Side-chain swaps in an antibody Fv against a PqqD family protein

The starting design is an antibody Fv modelled against a PqqD family protein from Alphaproteobacteria, where it covers a strand edge, the side of a helix and the N-terminal loop.

Target sequence: MRGYTMDRFDPATLIASDPEVVGCTLGDGSALLNLRTNIYYSLNEVGSFVWNAVGEPVPFAHLVERVCTQFGAPAEVVESDLTHLVRKLDAAGLVQCTLQ

Starting design: VH: QITLKESGPTLVKPTQTLTLTCTVSGFSLPWDDDHWIRQPPGKALEWLGVIDGTGIIAYNAAFMSRLTITKDNSKNQVVLTMNNMDPVDTATYYCARSNEGEDYFPYWGQGTLVTVSS VL: DIQMTQSPSSLSASVGDRVTITCKASQDISNYLAWYQQKPGKAPKLLIYDATSRHTGVPDRFSGSGYGTDFTFTISSLQPEDIATYFCQQDLEYPLTFGQGTKLEIK

Binder residues carry H: or L: for the heavy or light chain, and target residues have no prefix. Numbering is sequential along each chain. All structures and outcomes here are computed rather than measured, so real binding may differ.

CDR-H2 runs along the target strand, with backbone hydrogen bonds from H:I57 to S42 and from H:Y59 to Y40. H:I56 sits among Y41, L43, L85, K88 and L89, while H:W31 lies against D81 and H84 on the helix. H:D33, H:D52 and H:E100 form salt bridges with K88. At the target's N-terminus, L:D50 and L:D91 pair with R2, and L:Y94 rests on M1 and I39. This design is the first lead.

1. With H:I56T, the binder may well bind the target far less avidly than the starting design. The isoleucine fills a largely nonpolar patch around L43, L85 and L89, whereas the threonine variant cannot be placed on the target with confidence. A smaller side chain bearing a hydroxyl probably suits these leucines poorly. H:I56 stays.

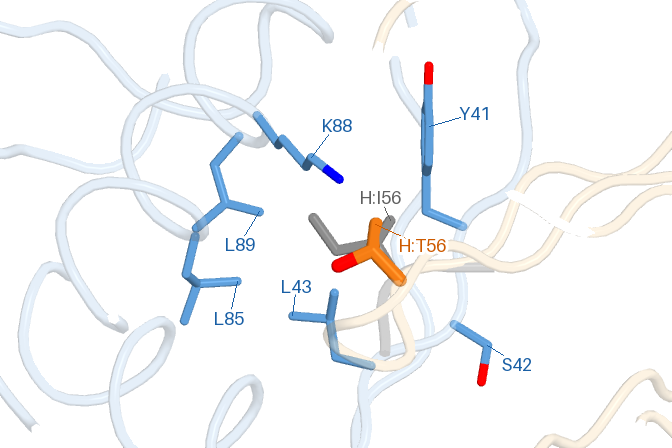
H:I56T laid onto the earlier design's pose, with the old side chain gray, the new one orange and target residues Y41, S42, L43, L85, K88 and L89 blue. Only one of the repeated predictions is pictured each time, with dashes for its possible hydrogen bonds; only those that persist from model to model count as bonds in the text.

2. The L:L92D + L:P95I variant shows improved predicted binding and becomes the current lead. Neither original CDR-L3 residue makes a lasting contact with the target. Afterwards L:D92 still makes none, and L:I95 only grazes I39. The contacts do not explain the gain, and neither swap can be credited alone.

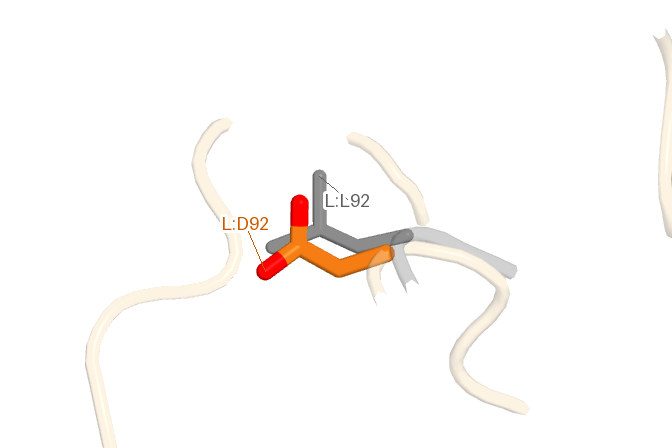
L:L92D, with no target residue near enough to be drawn.

3. In mutant H:D103G, predicted binding is preserved at about the level of the current lead. Glycine gives up the aspartate's hydrogen bond to the backbone of M1, and nearby H:E100 loses its hydrogen bond and packing with Y4. These contacts seem dispensable in this setting, or their loss is somehow offset. The swap is not kept.

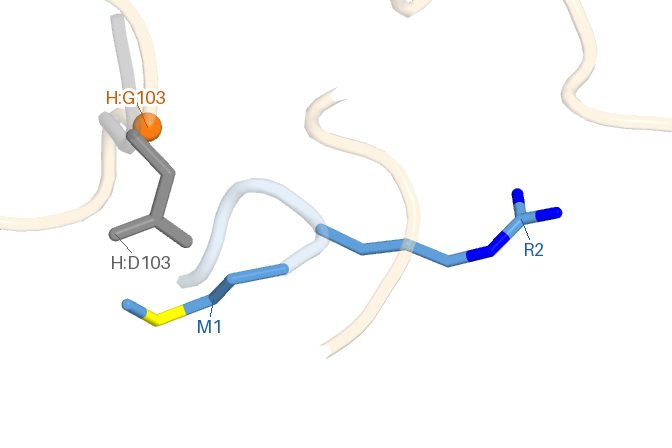
H:D103G with target residues M1 and R2.

4. According to the prediction, the H:W31D + H:E100D variant binds the target far better than the current lead, and both swaps are carried forward. H:D31 still lies against H84 but lacks the tryptophan's contact with D81 and its hydrogen bonds to H84 and K88. H:D100 keeps the hydrogen bonds to Y4 and H84, and trades packing on M6 and K88 for a salt bridge to K88, which the glutamate no longer makes in the outgoing lead. H:T54 also loses contact with K88. Better-placed negative charge near this lysine may outweigh the lost packing, though each swap's share is unknown.

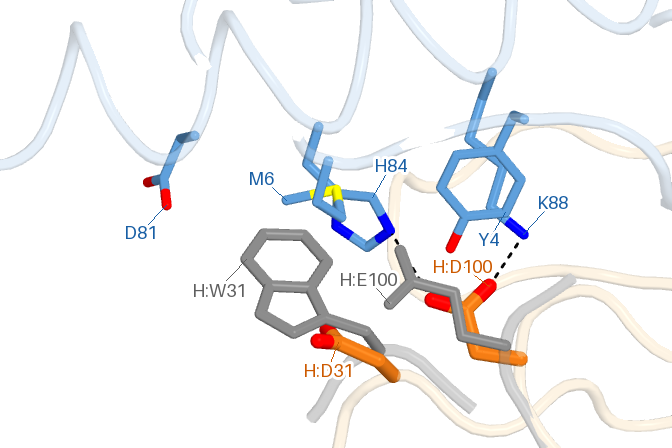
H:W31D + H:E100D with target residues Y4, M6, D81, H84 and K88.

5. Relative to the current lead, L:D92S + L:Y94S seems to strongly disfavor complex formation in the model. In this lead L:D92 forms a salt bridge with R2, and L:Y94 rests on M1. The serines keep neither contact, with L:S94 just brushing I39. Elsewhere H:A61 meets N38, and H:D52 stops packing against K88. Losing both a charge and an aromatic ring plausibly loosens the hold on the N-terminus. The pair is dropped.

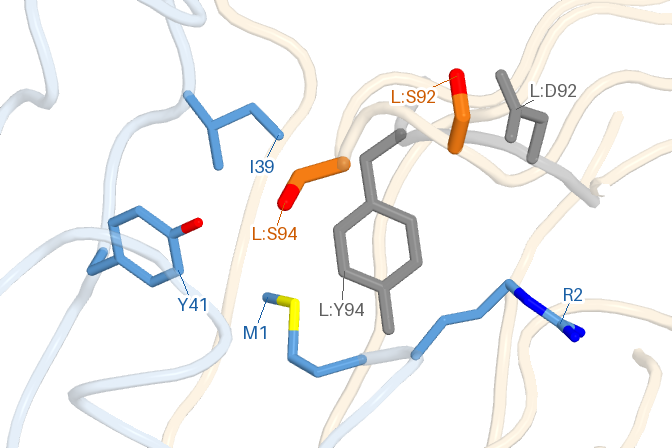
L:D92S + L:Y94S with target residues M1, R2, I39 and Y41.

6. With H:D31G + H:I56V, the binder is expected to bind much less avidly, so the current lead stands. H:G31 hardly reaches H84, which the aspartate lies against. Valine is only a carbon shorter than isoleucine, yet it retains L43 alone and loses Y41, L85, K88 and L89. Taken with H:I56T, this suggests that the patch needs reach as well as nonpolar character, although the glycine may add to the loss.

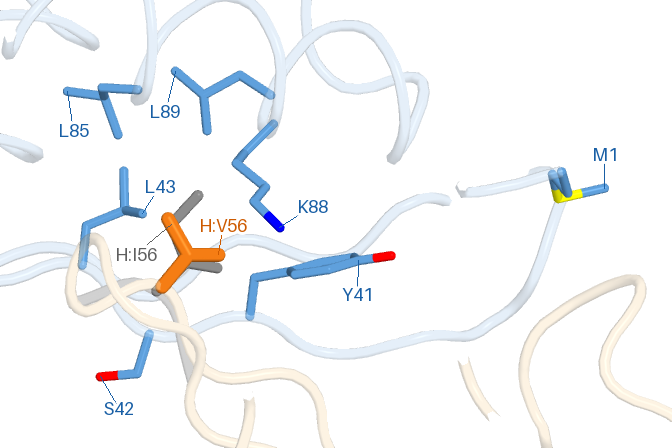
H:I56V with target residues Y41, L43, L85, K88 and L89.

7. The H:G55Q + H:I57Y variant shows greatly reduced binding in the prediction and is set aside. In the current lead, H:G55 skims S42 and N44, while H:I57 lies on S42 and bonds to its backbone. The variant has no reliable placement on the target. Both swaps add bulk where CDR-H2 approaches the strand, so crowding is a reasonable guess.

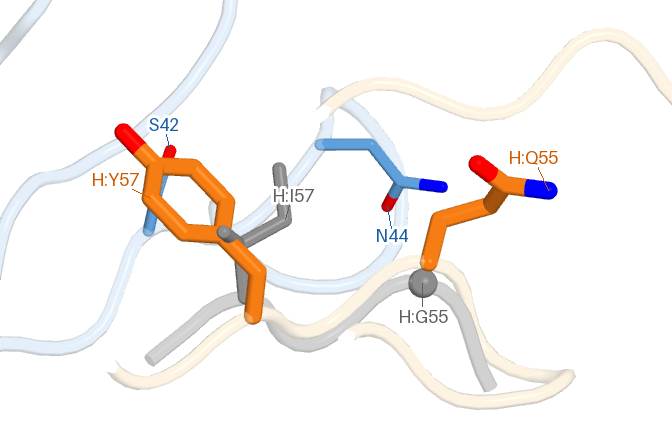
H:G55Q + H:I57Y with target residues S42 and N44.

8. In mutant H:D31H + H:I57Y, predicted binding is sharply diminished, and neither swap is kept. The current lead has H:D31 against H84 and H:I57 paired with S42, but the variant's position is too uncertain for new contacts to be read. The tyrosine is shared with the previous variant, which casts suspicion on it, though replacing an acid beside the helix could also matter.

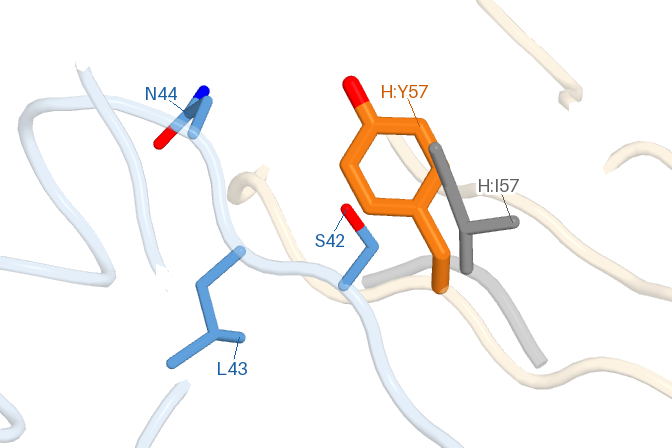
H:I57Y with target residues S42, L43 and N44.

9. According to the prediction, the H:D31E + H:D52S variant binds far worse than the current lead and is discarded. H:E31 still touches H84 and H:S52 still touches K88, so the contacts offer no clear explanation. Serine does remove a negative charge next to the lysine, which could weaken the attraction, but the longer acid at H:31 cannot be ruled out.

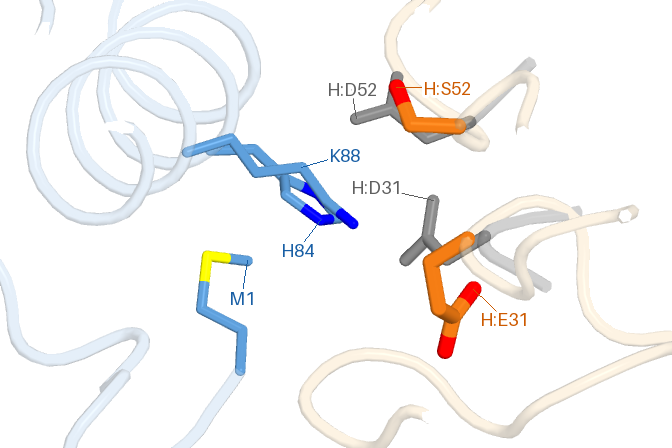
H:D31E + H:D52S with target residues M1, H84 and K88.

10. Relative to the current lead, H:D52S + H:G55L is predicted to heavily disfavor complex formation. The lead holds H:D52 against K88 and H:G55 lightly against S42 and N44, whereas the variant finds no convincing fit. It loses an acid by the lysine and adds a bulky side chain beside the strand, and either might be responsible. The lead is unchanged.

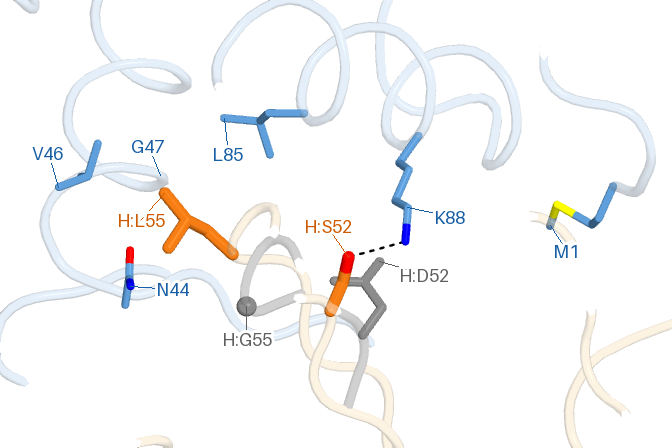
H:D52S + H:G55L with target residues N44, V46, G47, L85 and K88.

11. With H:D33I + L:Y94W, the binder may well bind far less avidly than the current lead, and the pair is left behind. H:D33 forms a salt bridge with K88 that isoleucine cannot make, and tryptophan needs more room than the tyrosine lying on M1. The modelled complex is unreliable, so lost charge pairing and crowding at the N-terminus remain possibilities only.

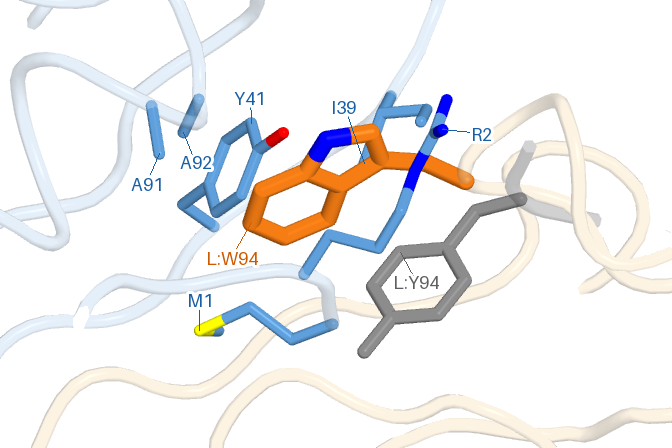
L:Y94W with target residues M1, R2, I39 and Y41.

12. The H:L29G variant shows improved computed binding and takes over as the current lead. Neither leucine nor glycine at this CDR-H1 position stays in touch with the target, so direct contacts do not account for the result. Glycine allows more backbone conformations and might help the loop settle around H:D31 and H:D33, but that is conjecture.

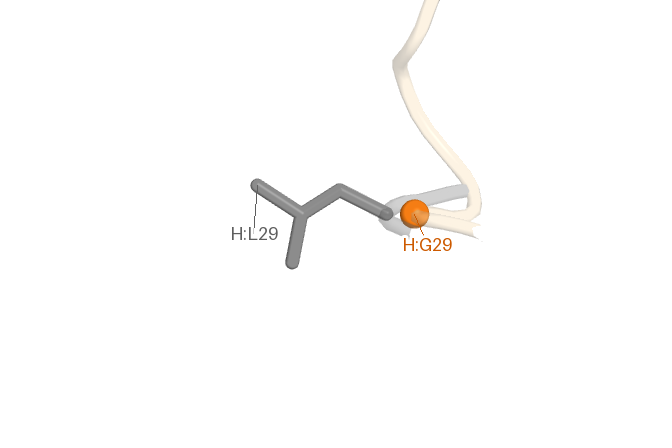
H:L29G, with no target residue close enough to appear.

13. In mutant H:I57V + H:D103N, predicted binding is enhanced, and both swaps join the current lead. H:V57 keeps the backbone hydrogen bond to S42 without the isoleucine's packing. H:N103 loses the hydrogen bond to M1 and merely brushes that residue, and H:I56 loses Y41. Meanwhile H:G101 gains a backbone hydrogen bond with G3. A better fit between CDR-H3 and the N-terminal loop may underlie the gain, though neither swap is tested alone.

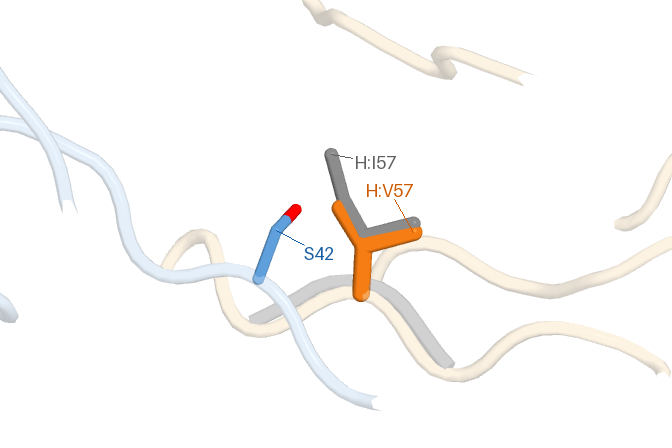
H:I57V with target residue S42.

14. According to the prediction, the H:I56M + H:A58F variant binds much worse than the current lead and is not adopted. Beforehand, H:I56 nestles among L43, L85, K88 and L89, and H:A58 sits against Y41. Afterwards no dependable arrangement emerges. Both replacements are nonpolar, so shape is the likelier problem: methionine is longer and more flexible than isoleucine, and a phenyl ring may not fit where a methyl group does.

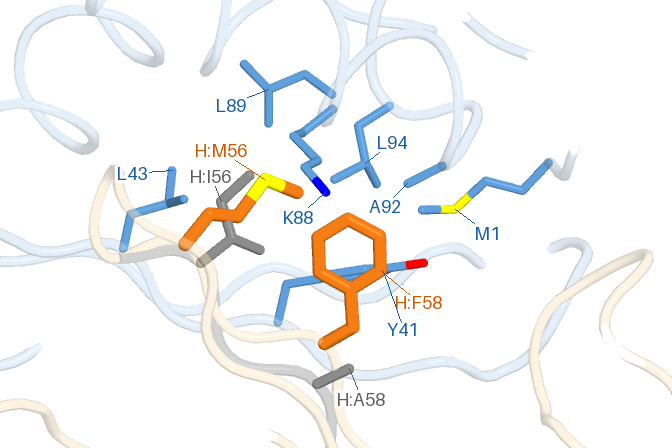
H:I56M + H:A58F with target residues Y41, L43, K88, L89, A92 and L94.

15. Relative to the current lead, H:Y59D + L:D92T seems to disfavor the modelled complex, and the lead stays. H:Y59 lies against Y40 and pairs with its backbone, while the aspartate scarcely touches it. The ring may therefore help hold the main chain in place for that bond. L:T92 loses the aspartate's faint contact with M1 and removes a charge near the N-terminus, which may contribute too.

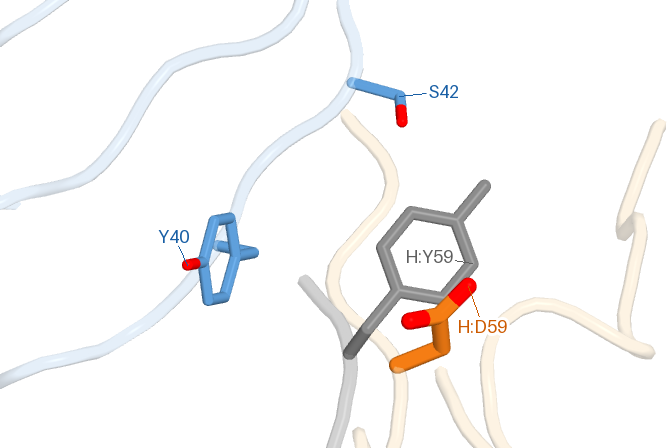
H:Y59D with target residues Y40 and S42.

16. With H:T54D + H:G55T, the binder is expected to bind far less avidly than the current lead, and the swaps are dropped. H:D54 leaves the threonine's place on H84 and L85 to hydrogen bond with N44. Where glycine only skims the target, H:T55 bonds to the backbone of N44 and presses on N44 and L85. However, H:I56 loses K88, H:D100 loses its packing on Y4, and the bond from H:G101 to G3 disappears. The new local contacts apparently come at the expense of the wider fit.

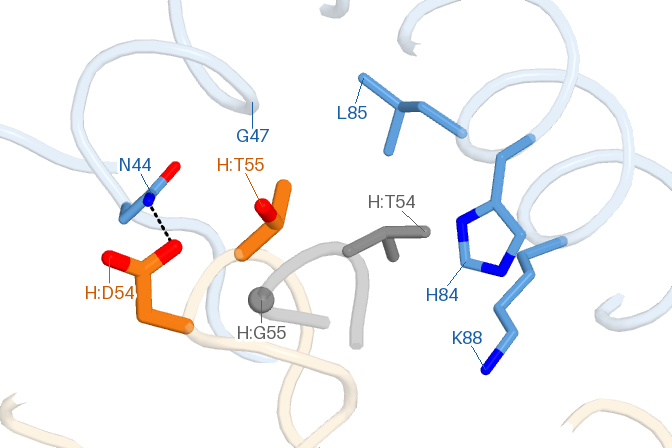
H:T54D + H:G55T with target residues N44, G47, H84, L85 and K88.

17. The H:V57W + H:D100W variant shows severely reduced predicted binding and is not kept. In the current lead, H:V57 pairs with the backbone of S42, and H:D100 engages Y4 and forms a salt bridge with K88. With the tryptophans, the binder has no trustworthy position on the target. The salt bridge becomes impossible, and either large ring could crowd the interface.

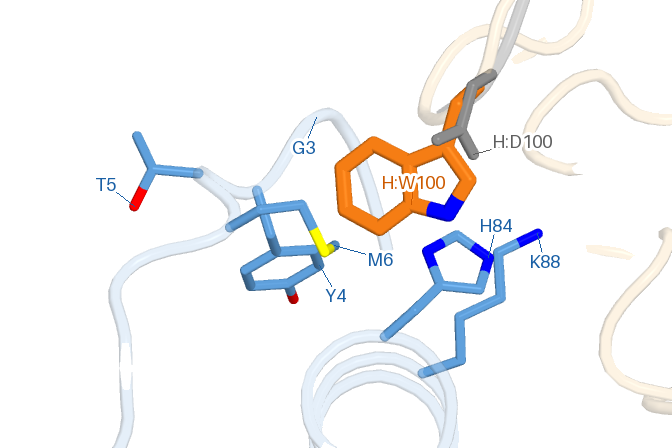
H:D100W with target residues G3, Y4, T5, M6, H84 and K88.

18. In mutant H:G55Q + H:D100M, computed binding is greatly diminished, leaving the current lead in place. H:Q55 only brushes S42 and N44, much as glycine does. H:M100 lies against Y4 and M6 but lacks the aspartate's hydrogen bond to Y4 and salt bridge to K88, and H:G101 loses its bond to G3. Nonpolar packing seems a poor substitute for these polar links, although the glutamine may share the blame.

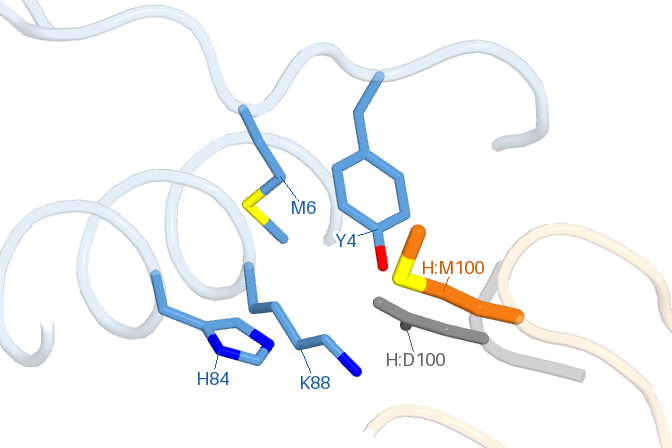
H:D100M with target residues Y4, M6, H84 and K88.

The best design overall is variant 13, which carries H:L29G + H:W31D + H:I57V + H:E100D + H:D103N + L:L92D + L:P95I. It is predicted to bind far better than the starting design, and its interface is modelled with confidence.

Final design: VH: QITLKESGPTLVKPTQTLTLTCTVSGFSGPDDDDHWIRQPPGKALEWLGVIDGTGIVAYNAAFMSRLTITKDNSKNQVVLTMNNMDPVDTATYYCARSNDGENYFPYWGQGTLVTVSS VL: DIQMTQSPSSLSASVGDRVTITCKASQDISNYLAWYQQKPGKAPKLLIYDATSRHTGVPDRFSGSGYGTDFTFTISSLQPEDIATYFCQQDDEYILTFGQGTKLEIK

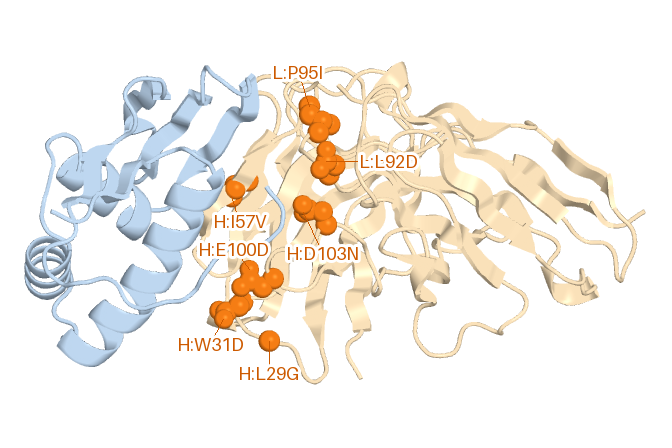
The whole final complex, with the target pale blue, the binder pale orange and the side chains that differ from the start as orange spheres.

The predictions favor a binder that meets this target's positive charges with short acids: H:D33, H:D52 and H:D100 around K88, and L:D50 and L:D91 at R2. The rings of L:Y32 and L:Y94 cover R2 and M1, and H:G101 pairs with the backbone of G3. On the helix, H:D31 and H:T54 lie against H84. The patch formed by L43, L85 and L89 favors isoleucine at H:56. Along the strand, the preferred arrangement is backbone pairing through H:V57 and H:Y59, with glycine at H:55, compact side chains at H:57 and H:58, and an aromatic ring against Y40. Away from the contact surface, glycine is favored over leucine at H:29.

The same predictions argue against shortening H:I56, adding bulk at H:55, H:57 or H:58, removing the acids around K88, and replacing the tyrosines at H:59 or L:94. Most of these cautions come from paired swaps, so they are firmer as a pattern than as rules for any single position.